The starting design was a 63-residue helical minibinder, modelled against a D-alanyl-D-alanine carboxypeptidase from Pseudomonadota.

Target sequence: MLNPTEAERSQQAPPQSTPAKEKSGASWVNKFPGSTSTDDLDPVFRDKVKKFLAAIADAGGSVAIAATYRPRERAYLMHYSSKVSRGDIEAAKVPAMAGVDIEWVHASEEASKKAASAMAKAFGIVYPPALISRHTERCAIDMTVSGIVGKKIKNASNEEVEIKKLSDLNAVGASYGVNKLVSDPPHWSDDGH

Starting binder: MKIKELYKQASEEKGEKLDFSSFMDAVKNKSEKQLKKYLEYFLQMAKEHGLKDLEKFLKKVLQ

This is the structural model for those sequences.
């Protein structure tokens, strides 16, 4: 399968099996999986998160981590599958991304939108997520905390804080540098976004 | 799954400023019971943070 590049063989007869780009579709959804591991966080933010999680555990609480790192390739696929499916960008105008050998353009724009729609559905998304976010920068964690209401937890200054409601954790997290995005219930990040 | 479909509708209403897609990706293979527990957590947080539209939506999904 060692065929010339498209640039070198623009006059070639119907394609030989060059490594052609795989067309967009639901098959792309698992090619660049996200992480649920704190090991995939930025080392500085990871240390802050681990200290906050230890404080939660010491208080008798439990944590369920839903997401940490999102590869930029994954964000790219999620973003553009949504935008193409919605008609917000033509498939032919989707910028290329190094390391993502996807062909967005199908036989017609309608076919391209249908394939992108299948991708967006398989990703479970409606609106395009940001191409760059605190998740792609390894600086966000989506998690839920249980068993903590009614407990006392130590903040980063070693002061006890009584948790009367879940949002009382927000200031405790902030003391560790793990900041709550209040509009997104599971989301914590280095900067609160 | 009814809960997953209604959650996608809320993502549509929140626009691109909210990233529910990370959460949906992490839980898409979870049972209805497990997903319900996550949504109950979201409802409690929505109440505490005064997110009225999200609260109303989550109450619909969880009834």
């Amino acid at each position: 399968m060692l065929n010339p590049t498209e640039a070198e063989r623009s006059q070639q007869a119907p394609p030989q099996s060059t490594p052609a780009k795989e067309k967009s579709g639901a098959s792309w959804v698992n090619k660049f999986p996200g992480s649920t591991s704190t090991d995939d966080l930025d080392p500085v933010f990871r240390d802050k998160v681990k200290k906050f999680l230890a404080a939660i555990a010491d208080a008798g609480g439990s944590v369920a981590i839903a997401a940490t790192y999102r590869p930029r390739e994954r964000a790219y696929l999620m973003h553009y599958s949504s935008k193409v499916s919605r008609g917000d960008i033509e498939a032919a105008k989707v910028p290329a991304m190094a390391g993502v050998d996807i062909e967005w353009v199908h036989a017609s724009e309608e076919a391209s939108k249908k394939a992108a729609s299948a991708m967006a559905k398989a990703f479970g998304i409606v609106y395009p997520p940001a191409l760059i976010s605190r998740h792609t920068e390894r600086c966000a964690i989506d998690m839920t905390v249980s068993g903590i209401v009614g407990k006392k937890i130590k903040n980063a200054s070693n002061e006890e804080v009584e948790i009367k409601k879940l949002s009382d954790l927000n200031a405790v997290g902030a003391s560790y540098g793990v900041n709550k995005l209040v509009s997104d219930p599971p989301h914590w990040s280095d900067d609160g976004h | 799954m009814k809960i997953k479909e209604l959650y996608k509708q809320a993502s549509e209403e929140k626009g691109e400023k909210l990233d529910f897609s990370s959460f949906m990706d992490a839980v898409k293979n979870k049972s209805e019971k497990q997903l319900k527990k996550y949504l109950e957590y979201f409802l409690q947080m929505a109440k505490e943070h005064g997110l009225k539209d999200l609260e109303k939506f989550l109450k619909k999904v969880l009834q």

All structures and outcomes were computed rather than measured, so every effect on binding is a prediction.

The binder rested mainly on its second and third helices. Helix 2 and the preceding loop presented polar and acidic side chains to target Arg70 and Arg74. Helix 3 lay across target Thr144, Leu166 and Pro185, and made hydrogen bonds around target Ser167. Helix 1 reached target Val126 through binder Lys8. Each trial made substitutions in the best binder so far, called the template.

In trial 1, the predicted effect of E48W was much weaker binding. In helix 3, binder Glu48 had lain against target Lys165, Leu166 and Ser167, hydrogen bonding to the backbone of the latter two and to the serine side chain. The variant could not be placed reliably. A carboxylate suits the exposed backbone NH groups at the start of a target helix, and a bulky indole probably could not fill that role.

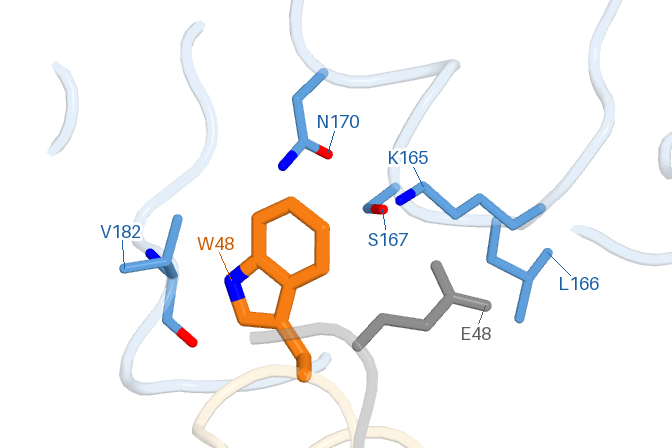
E48W laid onto the template's pose near target Lys165, Leu166 and Ser167, with the old side chain gray, the new one orange and target residues blue. In every panel, a dashed line is a polar contact in that particular model; some don't hold up in repeat predictions, and the text doesn't count them.

Trial 2 tested F42M+E48W, and the predicted binding outlook was strongly negative. Besides losing the glutamate, helix 3 gave up the Phe42 ring that had rested on target Pro185 and Pro186. Again no dependable pose emerged. Since E48W alone had fared so poorly, the effect of the flexible methionine could not be read.

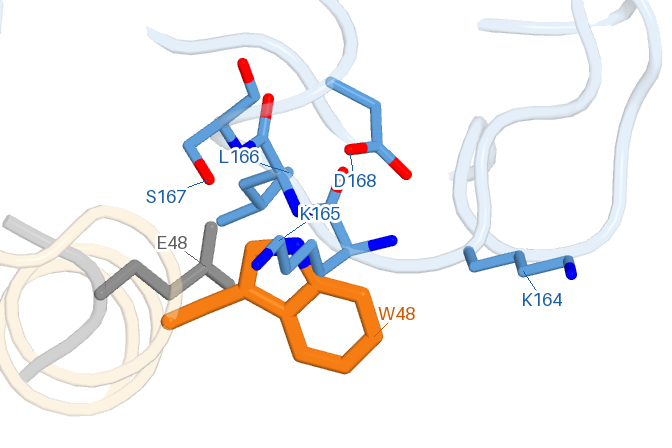
E48W from the paired variant, laid onto the template's pose beside target Lys165, Leu166 and Ser167.

Trial 3 put S21L+H49Y in the binder, which was predicted to make it a poorer binder than the template. Ser21 in helix 2 had hydrogen bonded to target Arg70, while His49 in helix 3 had bonded to target Asn170 and the backbone of target Val182. Leucine has no hydroxyl, and tyrosine cannot reproduce histidine's bonding geometry. Either could have mattered, but the variant's placement was too uncertain to tell.

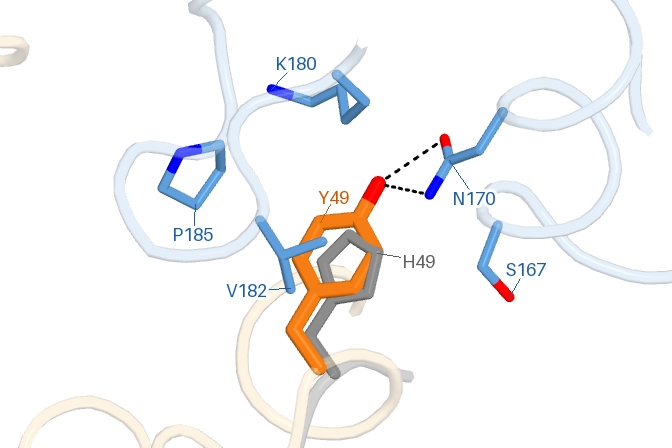
H49Y among target Ser167, Asn170 and Val182.

For D19P, in trial 4, the model indicated improved binding. Binder Asp19, in the loop before helix 2, had formed a salt bridge with target Arg70; proline instead lay against target Asp184. Binder Ser21 lost its hydrogen bond to target Arg70, and binder Tyr38 left target Thr144. The contacts alone did not explain the gain, though proline may have stiffened the loop in a useful shape. D19P entered the template.

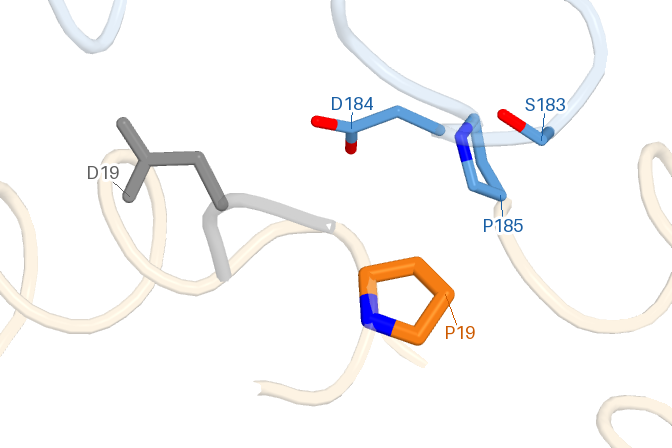
D19P near target Ser183, Asp184 and Pro185, with the old binder laid onto the new pose.

In trial 5, K17N+D25E appeared to improve predicted binding greatly. Binder loop residue Lys17 had only grazed target Tyr127, whereas asparagine packed against it and hydrogen bonded to its backbone. In helix 2, Glu25 kept the template aspartate's salt bridges to target Arg70 and Arg74 and its contact with target Met78, and the longer chain also reached target Ile125. Binder Tyr7 met target Val126, and binder Tyr38 returned to target Thr144. Neither substitution could be credited alone, and both joined D19P in the template.

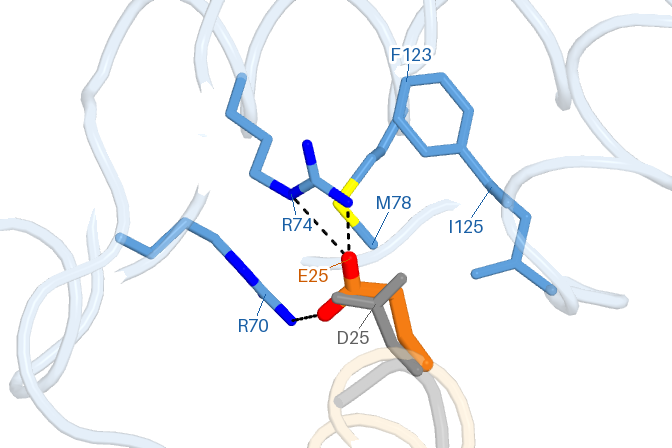
D25E with target Arg70, Arg74, Met78 and Ile125.

The predicted effect of P19H, in trial 6, was weaker binding. Binder Pro19 had by now only slight contact with target Ser183 and Asp184, and histidine settled on target Pro185. However, binder Phe23 came away from target Ala66 and Pro186, and binder Glu25 lost its bridge to target Arg70. This fitted the idea that proline served mainly to shape the loop.

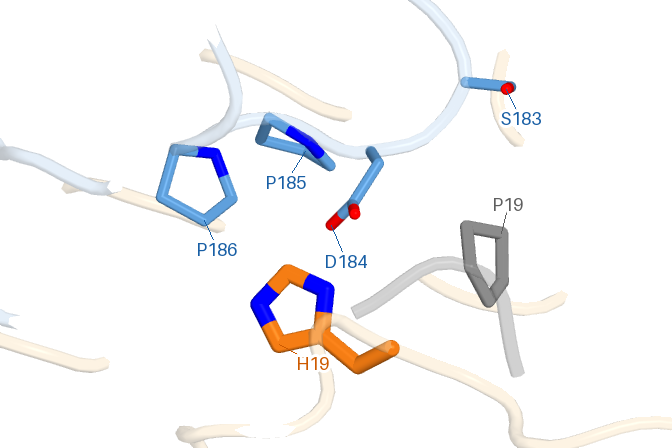
P19H beside target Ser183, Asp184, Pro185 and Pro186.

Trial 7 tested E16D+N17Y, for which the computed outlook was strongly negative. In the binder loop, Glu16 had brushed target Tyr127 and Asn17 had bonded to its backbone; neither replacement held a lasting contact. The backbone of binder Gly15 found a hydrogen bond to that tyrosine, but binder Glu25 lost its links to target Arg70 and Ile125. Losing the compact amide was a plausible cause, although the shorter acid may have contributed.

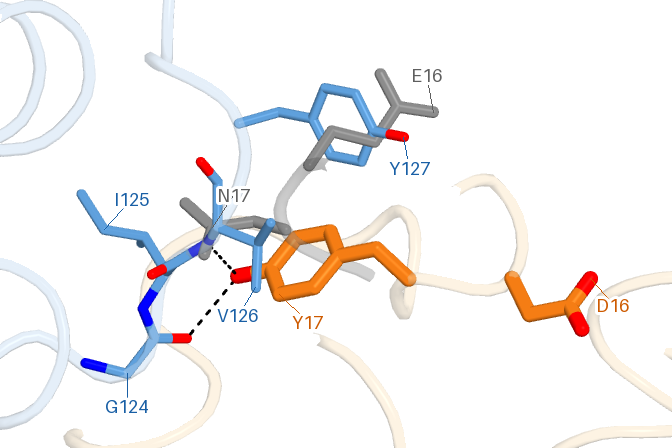
E16D+N17Y near target Val126 and Tyr127, with the old binder laid onto the new pose.

With S11N+Y38R, trial 8 gave what was expected to be a much poorer binder than the template. Ser11 in helix 1 had fitted against target Val126 and Tyr127, and Tyr38 in helix 3 against target Thr144. No trustworthy pose was found. Asparagine may have crowded a close fit, or charged arginine may have replaced the ring poorly on the target strand.

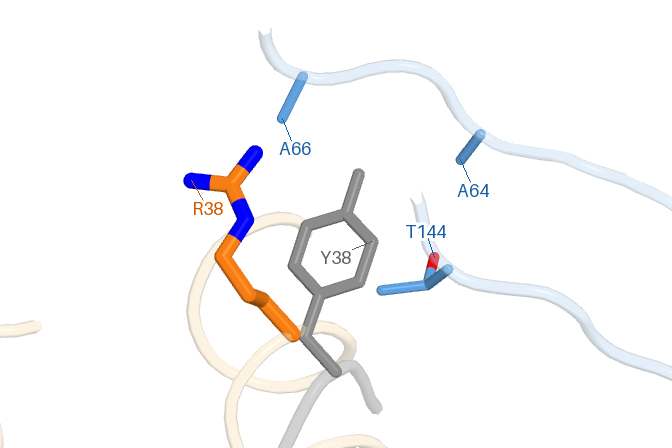
Y38R near target Ala64, Ala66 and Thr144.

Model output for S22N, in trial 9, pointed to impaired binding. Ser22 in helix 2 had hydrogen bonded to target Arg70, and asparagine kept that partner while adding target Asp142. Yet binder Glu25 lost its bridge to the same arginine, and binder Phe23 left target Ala66 and Pro186. The larger side chain seemingly gained its bond at its neighbours' expense.

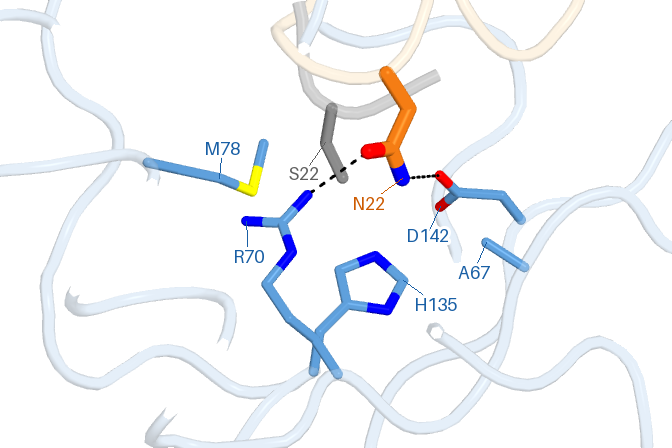
S22N with target Arg70, His135 and Asp142.

In trial 10, N17F+L54V appeared to impair modelled binding severely. Phenylalanine in the binder loop had no amide to bond with the backbone of target Tyr127, and the shorter valine in helix 4 lost leucine's contact with target Pro185. Neither new residue stayed on the target, and the binder shifted. Either loss may have driven the decline.

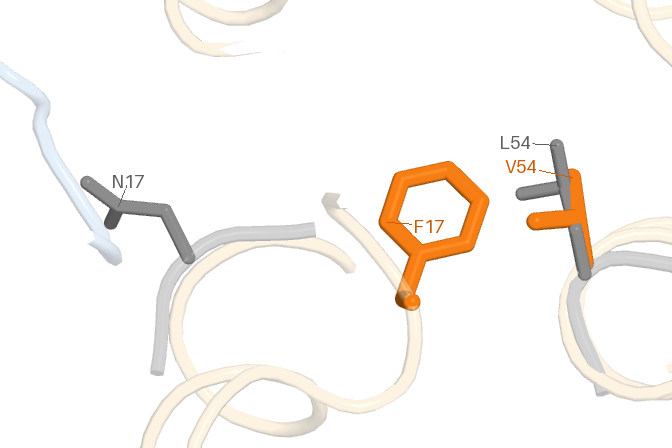
N17F+L54V, with the old binder laid onto the new pose and no target residue near enough to draw.

For trial 11, the expected effect of K8M was weaker binding. Lys8 in helix 1 had leaned on target Val126, and methionine extended this to target Lys121 and Gly124. Meanwhile binder Tyr7 lost target Val126, and binder Phe23 lost target Ala66 and Pro186. The wider local contact apparently did not repay the lost aromatic packing.

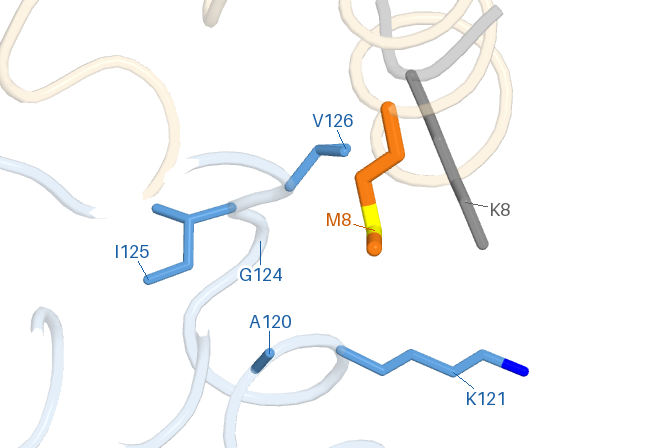
K8M beside target Lys121, Gly124 and Val126.

Trial 12 tested L51F, and its predicted binding outlook was sharply negative. Binder Leu51, in the loop between helices 3 and 4, had sat against target Ser183. With phenylalanine the binder had no well-defined placement, perhaps because a broad, rigid ring did not fit this turn.

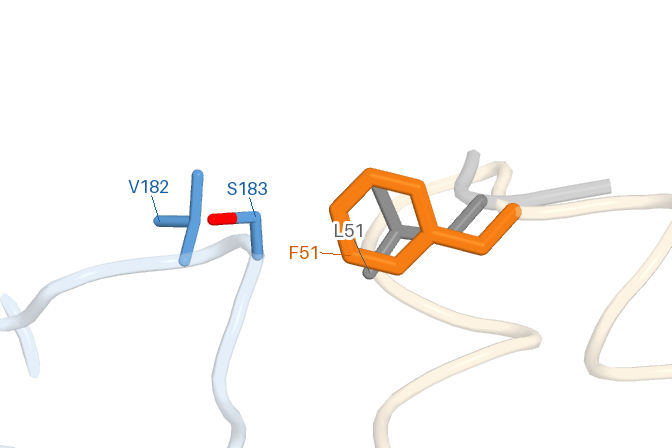
L51F next to target Val182 and Ser183.

Trial 13 introduced F23V+L54Y, predicted to give a far poorer binder than the template. Phe23 in helix 2 had spanned target Ala66 and Pro186, while valine scarcely reached the proline. Tyrosine in helix 4 kept leucine's contact with target Pro185, but binder Glu25 lost its links to target Arg70 and Met78. A gap left by the phenyl ring was a reasonable explanation, though the tyrosine's bulk could not be excluded.

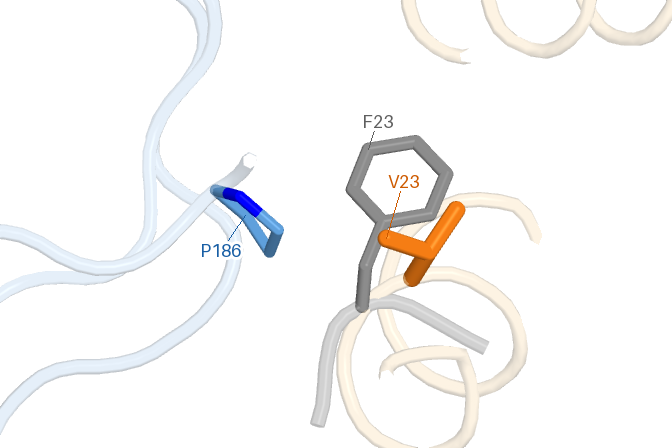
F23V near target Pro186, with the old binder laid onto the new pose.

For A26L+L51M, in trial 14, the model indicated impaired binding. Leucine in helix 2 only skimmed target Ala66, much as alanine had, and the loop methionine kept the contact with target Ser183. Binder Glu25 lost its packing against target Ile125. The new side chains seemed to add little, but these contacts did not clearly explain the decline.

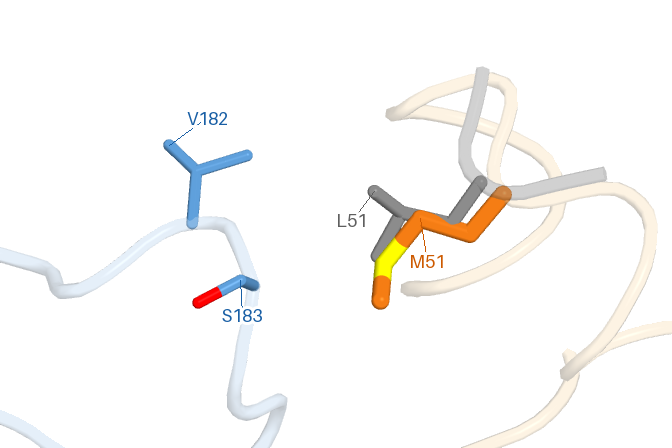
L51M beside target Val182 and Ser183.

In trial 15, K28Y appeared to weaken predicted binding. Binder Lys28, in the loop after helix 2, had placed its positive charge near target Arg74. Tyrosine removed that charge and rested on target Ala122, which looked favorable locally. The loss of contact between binder Glu25 and target Ile125 offered only a tentative explanation.

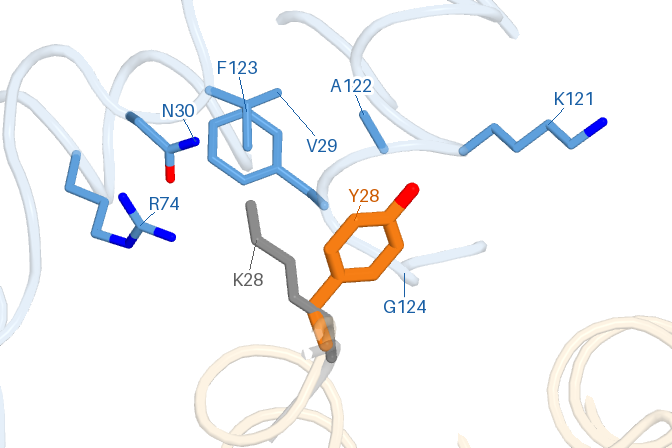
K28Y near target Arg74, Ala122 and Phe123.

The computed effect of G15S, in trial 16, was much weaker binding. Both glycine and serine in this binder loop made only glancing contact with target Tyr127. However, binder Asn17 lost its bond to that residue's backbone, and binder Lys8 and Ser11 left target Val126, even as binder Tyr7 gained contacts nearby. Glycine permits backbone angles that serine disfavors, which the loop may have needed.

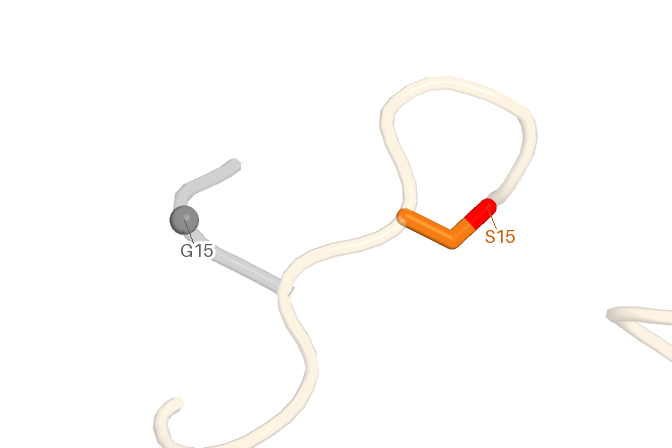
G15S, with the old binder laid onto the new pose and no target residue close enough to show.

The best design overall was the template from trial 5, carrying K17N+D19P+D25E. It was predicted to bind far better than the start, with a confidently modelled interface.

Final binder: MKIKELYKQASEEKGENLPFSSFMEAVKNKSEKQLKKYLEYFLQMAKEHGLKDLEKFLKKVLQ

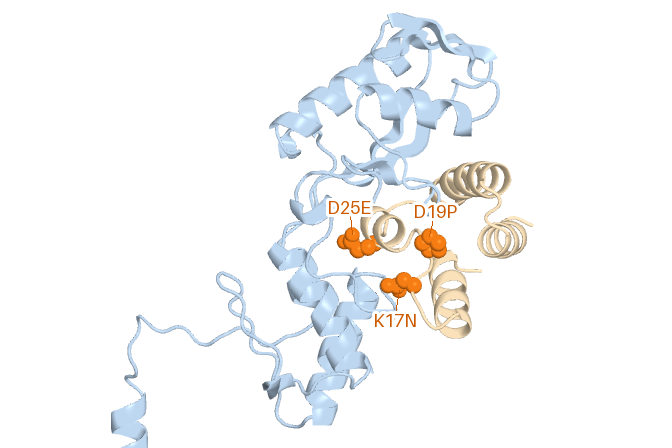
The final complex, with the target pale blue, the binder pale orange and the K17N+D19P+D25E side chains as orange spheres.

For this target, the predictions favored well-fitted polar groups around a hydrophobic centre. The binder's polar anchors were Glu48 at target Leu166 and Ser167, small Ser22 at target Arg70, Glu25 at target Arg70 and Arg74, Asn17 at the backbone of target Tyr127, and His49 at target Asn170, although the last three were changed only in pairs. Binder Phe23, Phe42, Met45 and Leu54 covered the patch around target Pro185 and Pro186, while binder Tyr38 and Tyr41 covered target Thr144. In the binder loops, the predictions preferred Gly15, Pro19 and Leu51. They disfavored aromatic replacements at binder positions 28, 48 and 51, and probably 17, along with substitutions that added a local contact while dislodging binder Phe23 or Glu25.